A nanobody against a T9SS type A sorting domain, one step at a time

The starting design is a nanobody that holds its target through the CDR3 loop, which lies alongside one of the target's strands. That target is a T9SS type A sorting domain-containing protein from a Bacteroidota bacterium, possibly just one domain of it. All structures and shifts in binding here come from computation, not experiment.

Target sequence: MGLDEDLTASSVQLKLFPNPATNHINLQTTGFKNSTITILNTMGQTVFTSNLSEAQNQTTINISKLSSGVYFIKVNDNENAVTLKFVKQ

Starting nanobody: QVQLQESGGGLVQAGSSLRLACAATGSTSSIKSMGWYRQAPGKQRGMVAIIFSSGSINYADSVKGRFTISRDNAKNTVYLQMNSLKPEDTATYYCHALTQRRGVDWILERSYWGQGTQVTVSS

In silico complex, binder last:
């Protein structure tokens, strides 16, 4: 039984909690340089964007204005991009 | 991890041809696209040609009809055939590879670059 590649084993890591979320999500990053945060809905539309400095390992995003549903959050720098799925309640 | 090795650059006169090659080694099964970018002094690095694993190809407008990208899957190598070279094509040419890995709830993409090969076109 082989190991599936785990995001946590890569040179960059992104954690998101809670999931499902109600009003806020917390992002923890490892290995990213100065980055862009983007939240997309299921239609691919950007509903939030912000920047994350390399010096910050964690940030909190207020999502209280988002409709309930499935969303995708992408963090990217010039070398890496990680996208996670989350649920807004 | 992916390593990229370029070859084929040089100094040529306008109107000449060159063929660049880029060999990929390492974890090549996850490569989603390979291609060529170029950077002239004082300019930003710009796309020249990209070939996707699907076989789709994109070219910059400035090179359409003169440059052709191709791939040899058995060798994990992409080629850039550059015909009708102009002084404006003078640049360092970089090979680029984009990898993609996926899980149920995540996608990881990563860029890899070669060291670059100089192309100089004299008038």

Residues are numbered sequentially along each chain, not by an antibody scheme. The binder's Asp105, Ile107, Glu109 and Ser111 form backbone hydrogen bonds with the target's Lys85, Thr83, Ala81 and Glu79, respectively, an alternating pattern typical of paired strands. Asp105 also rests against Lys85 and forms a salt bridge with it. The binder's Trp106 lies on the target's Asp6 and Leu7, while its Arg110 hydrogen-bonds to Ser11 and leans on Asn80. Each step changes the current lead, the best design so far, and is compared with it.

What happens when the binder's Asp105 and Arg110 both become Tyr? The design ranks far worse, with no reliable placement on the target. Tyrosine cannot replace the charge pairing of Asp105 with the target's Lys85, and it may not reproduce Arg110's bond to Ser11, but neither change can be blamed alone.

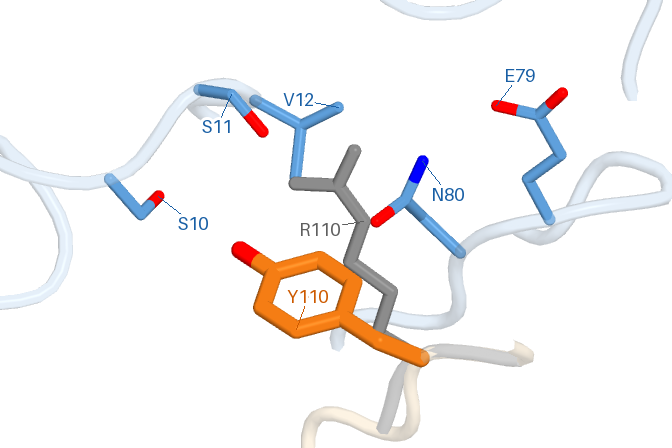
Arg110 to Tyr, laid onto the earlier pose near the target's Ser11 and Asn80, with the old side chain gray, the new one orange and target residues blue. Throughout, dashed lines are the polar contacts of just the one model drawn; the discussion ignores those that don't recur across predictions.

How about Trp106 to Leu together with Glu109 to Tyr? The calculation strongly disfavors the pair and cannot settle on a pose. Leucine offers less surface to the target's Asp6 and Leu7, while tyrosine puts a bulky ring on the residue that pairs with Ala81. Either could be responsible.

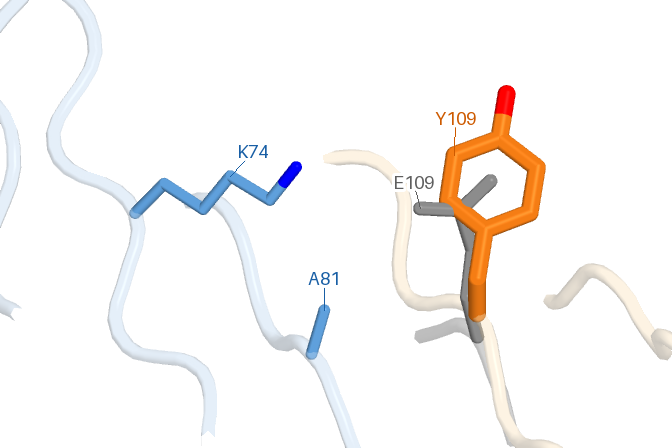
Glu109 to Tyr, laid onto the earlier pose beside the target's Lys74 and Ala81.

Can Arg101, also in CDR3, become Gly? This is predicted to be highly deleterious, and the binder's position becomes uncertain. Arg101 has no consistent contact with the target, so contacts do not explain the result. Perhaps its side chain helps the loop hold its shape.

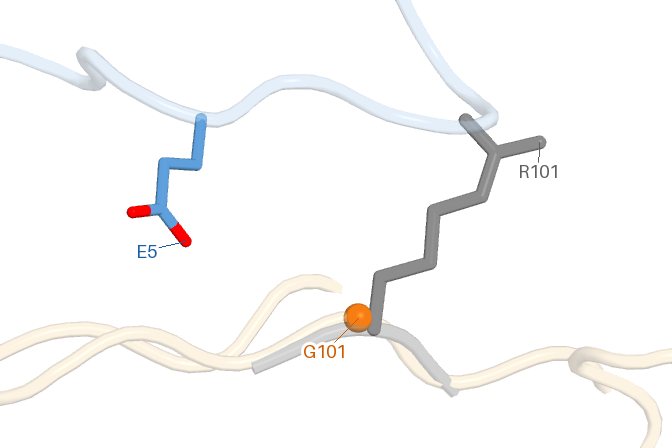
Arg101 to Gly, shown with the target's Glu5.

What do Asp105 to Gln and Trp106 to Val do together? They are predicted to be neutral, and the lead stays as it is. Gln105 retains the backbone bond to the target's Lys85 but gives up the salt bridge and packing. Val106 sits against Leu84 instead of Asp6 and Leu7. This end of the loop seems to allow more than one arrangement.

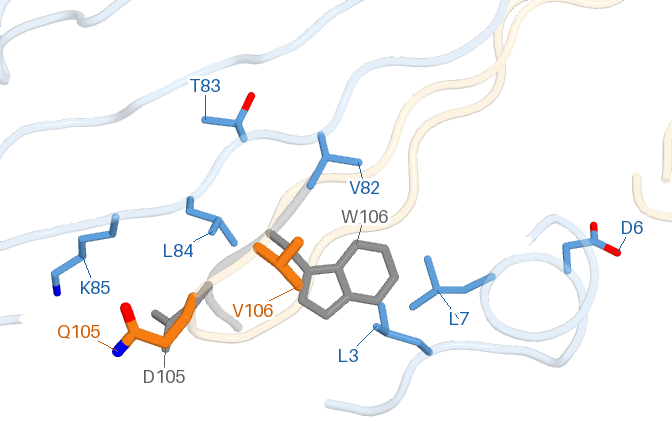
Asp105 to Gln and Trp106 to Val, among the target's Asp6, Leu7, Leu84 and Lys85.

And Leu108 to Val with Arg110 to Ile? The modelled interface deteriorates. Leu108 only grazes the target's Leu7, Ser10, Val12, Ala81 and Val82, and the shorter valine makes no lasting contact at all. Ile110 brushes Ser11 and Val12, without arginine's side-chain hydrogen bond. The binder also shifts, and its Trp106 comes off Leu7.

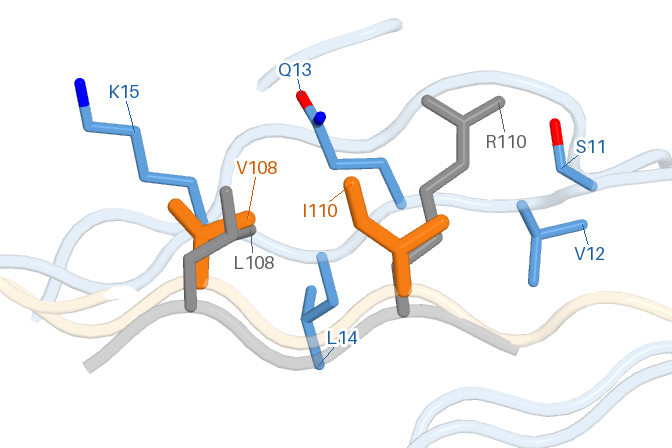
Leu108 to Val and Arg110 to Ile, with the old binder laid onto the new pose near the target's Ser11, Val12 and Gln13.

What if Trp106 becomes Tyr and Ile107 becomes Glu? Predicted affinity decreases sharply, and no dependable pose emerges. The ring that lay on the target's Asp6 and Leu7 shrinks, and the residue paired with Thr83 gains a charge. Isoleucine suits strands better than glutamate, which may matter, though the pair leaves the cause open.

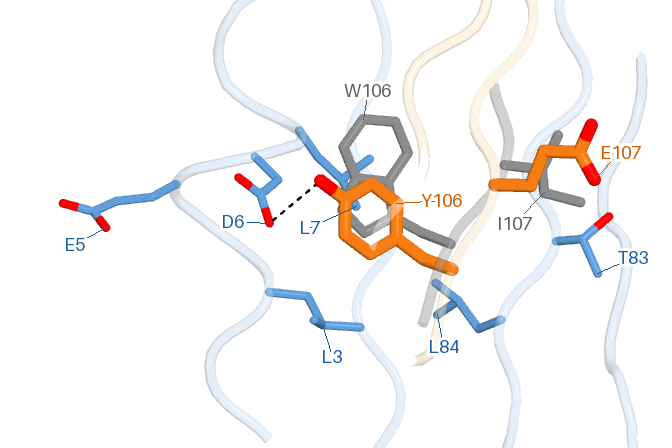
Trp106 to Tyr and Ile107 to Glu, near the target's Asp6, Leu7 and Thr83.

How does Arg101 to Ala fare alongside Arg110 to Pro? It ranks far worse, again without a trustworthy pose. Proline removes the side chain that bonded to the target's Ser11 and may distort the paired backbone. However, losing Arg101 alone was already costly, so proline need not be the cause.

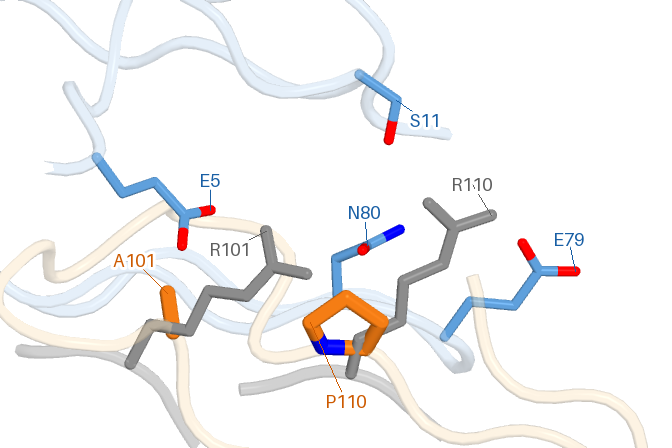
Arg101 to Ala and Arg110 to Pro, laid onto the earlier pose with the target's Glu5, Ser11 and Asn80.

What does Leu108 to Tyr do? The modelled interface improves, and this becomes the current lead. Where leucine made only glancing contact, tyrosine settles against the target's Leu7, Ser10, Val12, Asn80 and Val82 and hydrogen-bonds to Asn80. A ring with a polar tip appears well suited to this mix of greasy and polar residues.

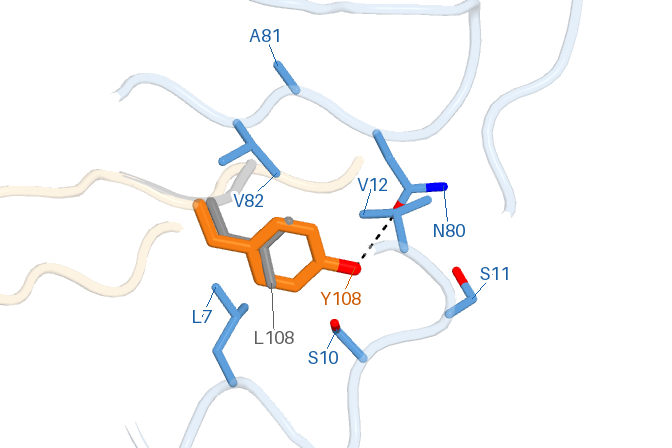
Leu108 to Tyr, surrounded by the target's Leu7, Ser10, Val12, Asn80 and Val82.

How does Tyr108 to Ile compare? Predicted affinity decreases. Isoleucine still meets the target's Leu7 and Val82, but loses Ser10, Val12 and Asn80, hydrogen bond included. Hydrophobicity alone apparently serves only part of the site.

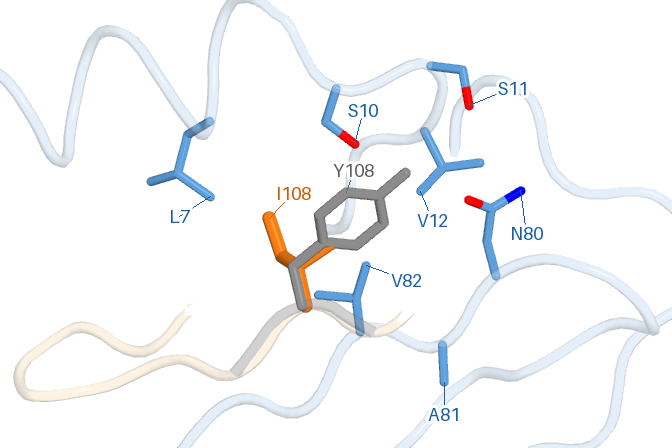
Tyr108 to Ile, with the target's Leu7, Val12, Asn80 and Val82.

What comes of Phe52 to Tyr, in CDR2, with Ser111 to Arg, in CDR3? The pair is predicted to be beneficial, and both changes join Tyr108 in the current lead. Neither residue at 52 holds a contact with the target, and Arg111 keeps serine's backbone bond to Glu79. The gain appears nearby, where the binder's Glu109 forms a salt bridge with the target's Lys74. In this lead, Arg110 also pairs with Glu79. The benefit may be indirect, and it cannot be assigned to either change.

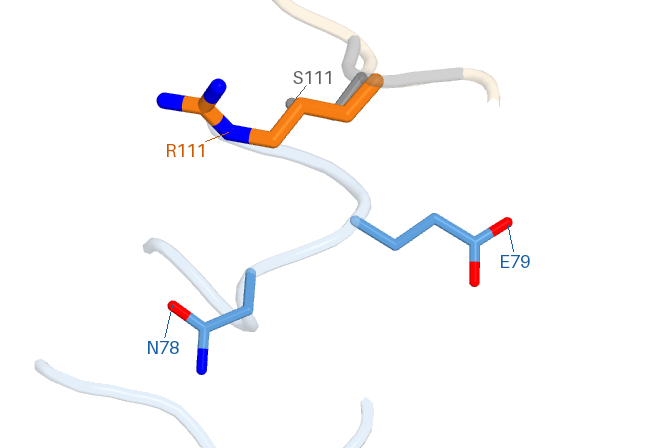
Ser111 to Arg, next to the target's Asn78 and Glu79.

What about Tyr108 to Asp? The design ranks far worse. The binder adopts a different pose, with Asp108 touching and hydrogen-bonding to the target's Gln13. A short, charged side chain is probably a poor match for the surface around Leu7 and Val12 that tyrosine covered.

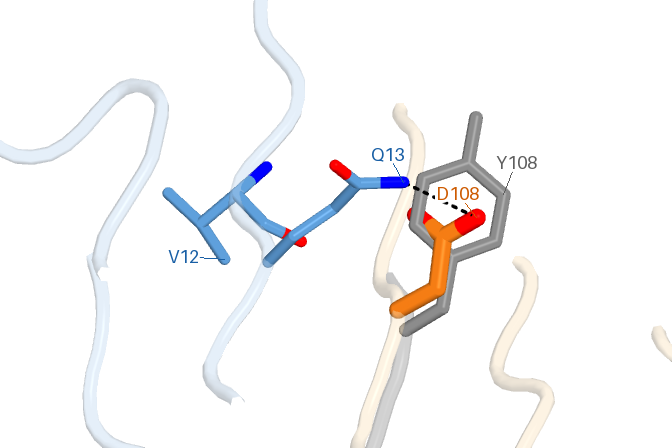
Tyr108 to Asp, with the old binder laid onto the new pose by the target's Val12 and Gln13.

Can Tyr108 to Ser be combined with Arg111 to Tyr? The modelled interface deteriorates badly. Ser108 just skims the target's Ala81 and Val82. Tyr111 keeps the backbone bond and adds packing against Glu79 and Ala81, yet the salt bridges from the binder's Glu109 and Arg110 disappear. A ring at 111 does not seem to make up for these losses.

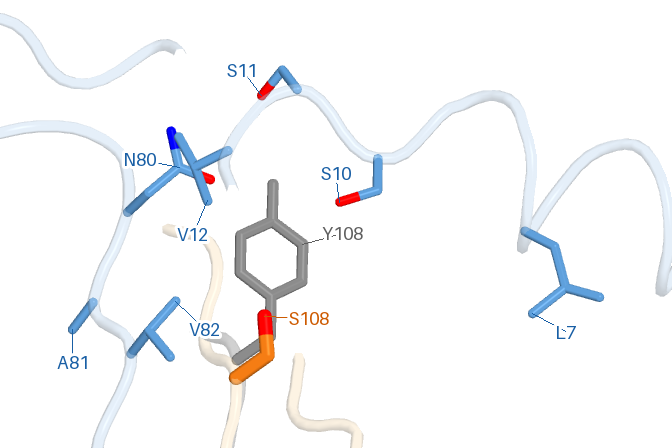
Tyr108 to Ser, shown with the target's Leu7, Asn80, Ala81 and Val82.

What does a larger ring do, with Tyr108 to Trp? It is disfavored by the calculation. Tryptophan preserves the hydrogen bond to the target's Asn80, but lies on Asp6, Ser10 and Val82 and leaves Leu7 and Val12. The binder's Glu109 also loses Lys74. Shape seems to count as well as hydrogen bonding.

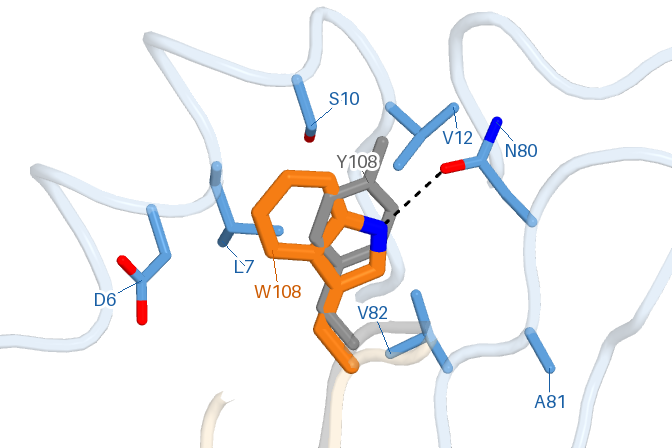
Tyr108 to Trp, among the target's Asp6, Ser10, Asn80 and Val82.

How does Arg110 to Gln turn out? Predicted affinity decreases. The salt bridge with the target's Glu79 gives way to a hydrogen bond with Asn80, suggesting that positive charge is worth more here than neutral polarity.

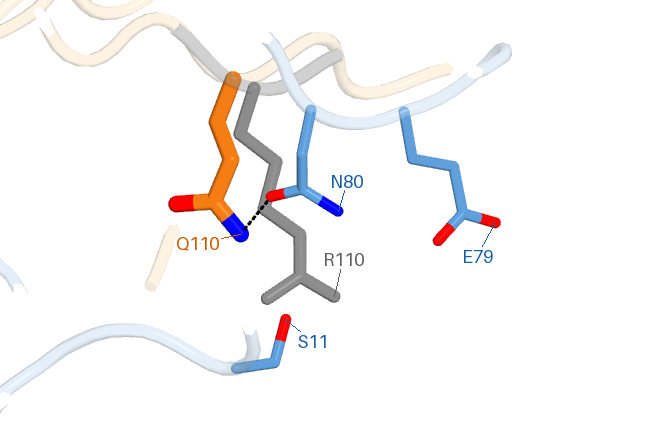
Arg110 to Gln, near the target's Ser11, Glu79 and Asn80.

What does Glu109 to Tyr do by itself? It is predicted to be strongly deleterious. Both the salt bridge to the target's Lys74 and the backbone bond to Ala81 vanish. In a different pose, Tyr109 bonds to the backbone of Val12 and rests on Val12 and Val82. This change may therefore have contributed to the earlier poor result with Leu106.

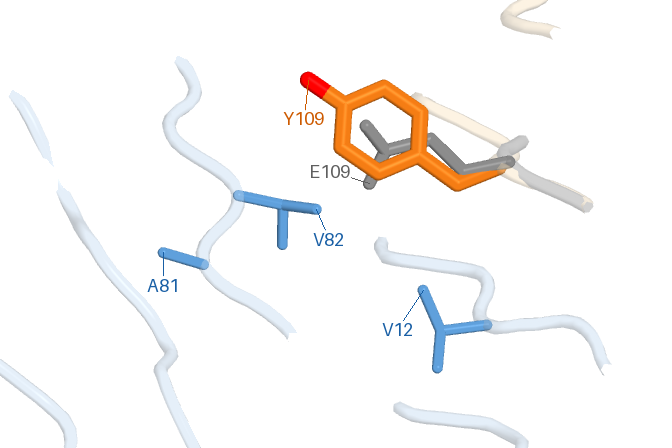
Glu109 to Tyr, with the old binder laid onto the new pose near the target's Val12, Ala81 and Val82.

And Tyr108 to Gly? The design ranks worse. Without a side chain, the residue makes only faint contact with the target's Ala81 and Val82. The pose shifts and the binder's Glu109 parts from Lys74, so tyrosine may also help hold its neighbors in place.

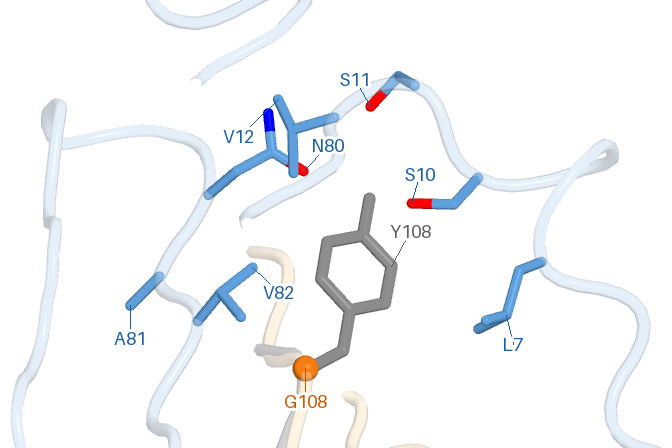
Tyr108 to Gly, with the target's Leu7, Val12, Ala81 and Val82.

The best design overall carries Phe52 to Tyr, Leu108 to Tyr and Ser111 to Arg. It ranks far better than the start, and its interface is predicted with moderate confidence.

Final nanobody: QVQLQESGGGLVQAGSSLRLACAATGSTSSIKSMGWYRQAPGKQRGMVAIIYSSGSINYADSVKGRFTISRDNAKNTVYLQMNSLKPEDTATYYCHALTQRRGVDWIYERRYWGQGTQVTVSS

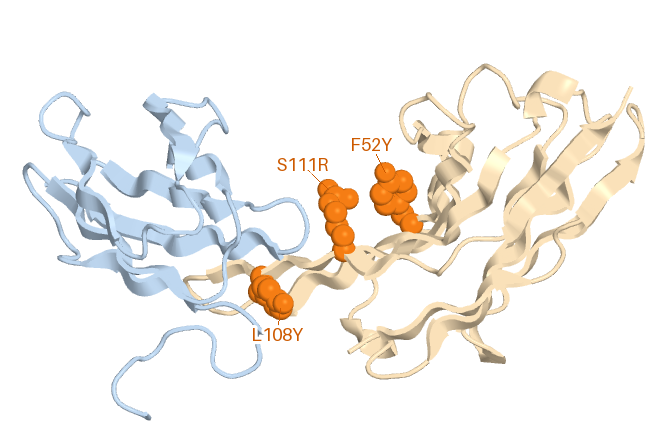
The final complex, with the target pale blue, the binder pale orange and the changed side chains as orange spheres.

For this target, the predictions favor a CDR3 whose residues 105, 107, 109 and 111 pair backbone to backbone with Lys85, Thr83, Ala81 and Glu79. At binder position 108 they favor tyrosine, covering the target's Leu7, Ser10 and Val12 and bonding to Asn80, over every smaller, aliphatic, acidic or larger residue tried. They also favor complementary charges, with Glu109 facing the target's Lys74 and Arg110 facing Glu79. Arg111 and Tyr52 are supported only as a pair, while Asp105 and Trp106 can give way together to Gln and Val at little predicted cost. The calculations argue against tyrosine at 109, removing the charge at 110, and stripping away Arg101 merely because it makes no consistent contact.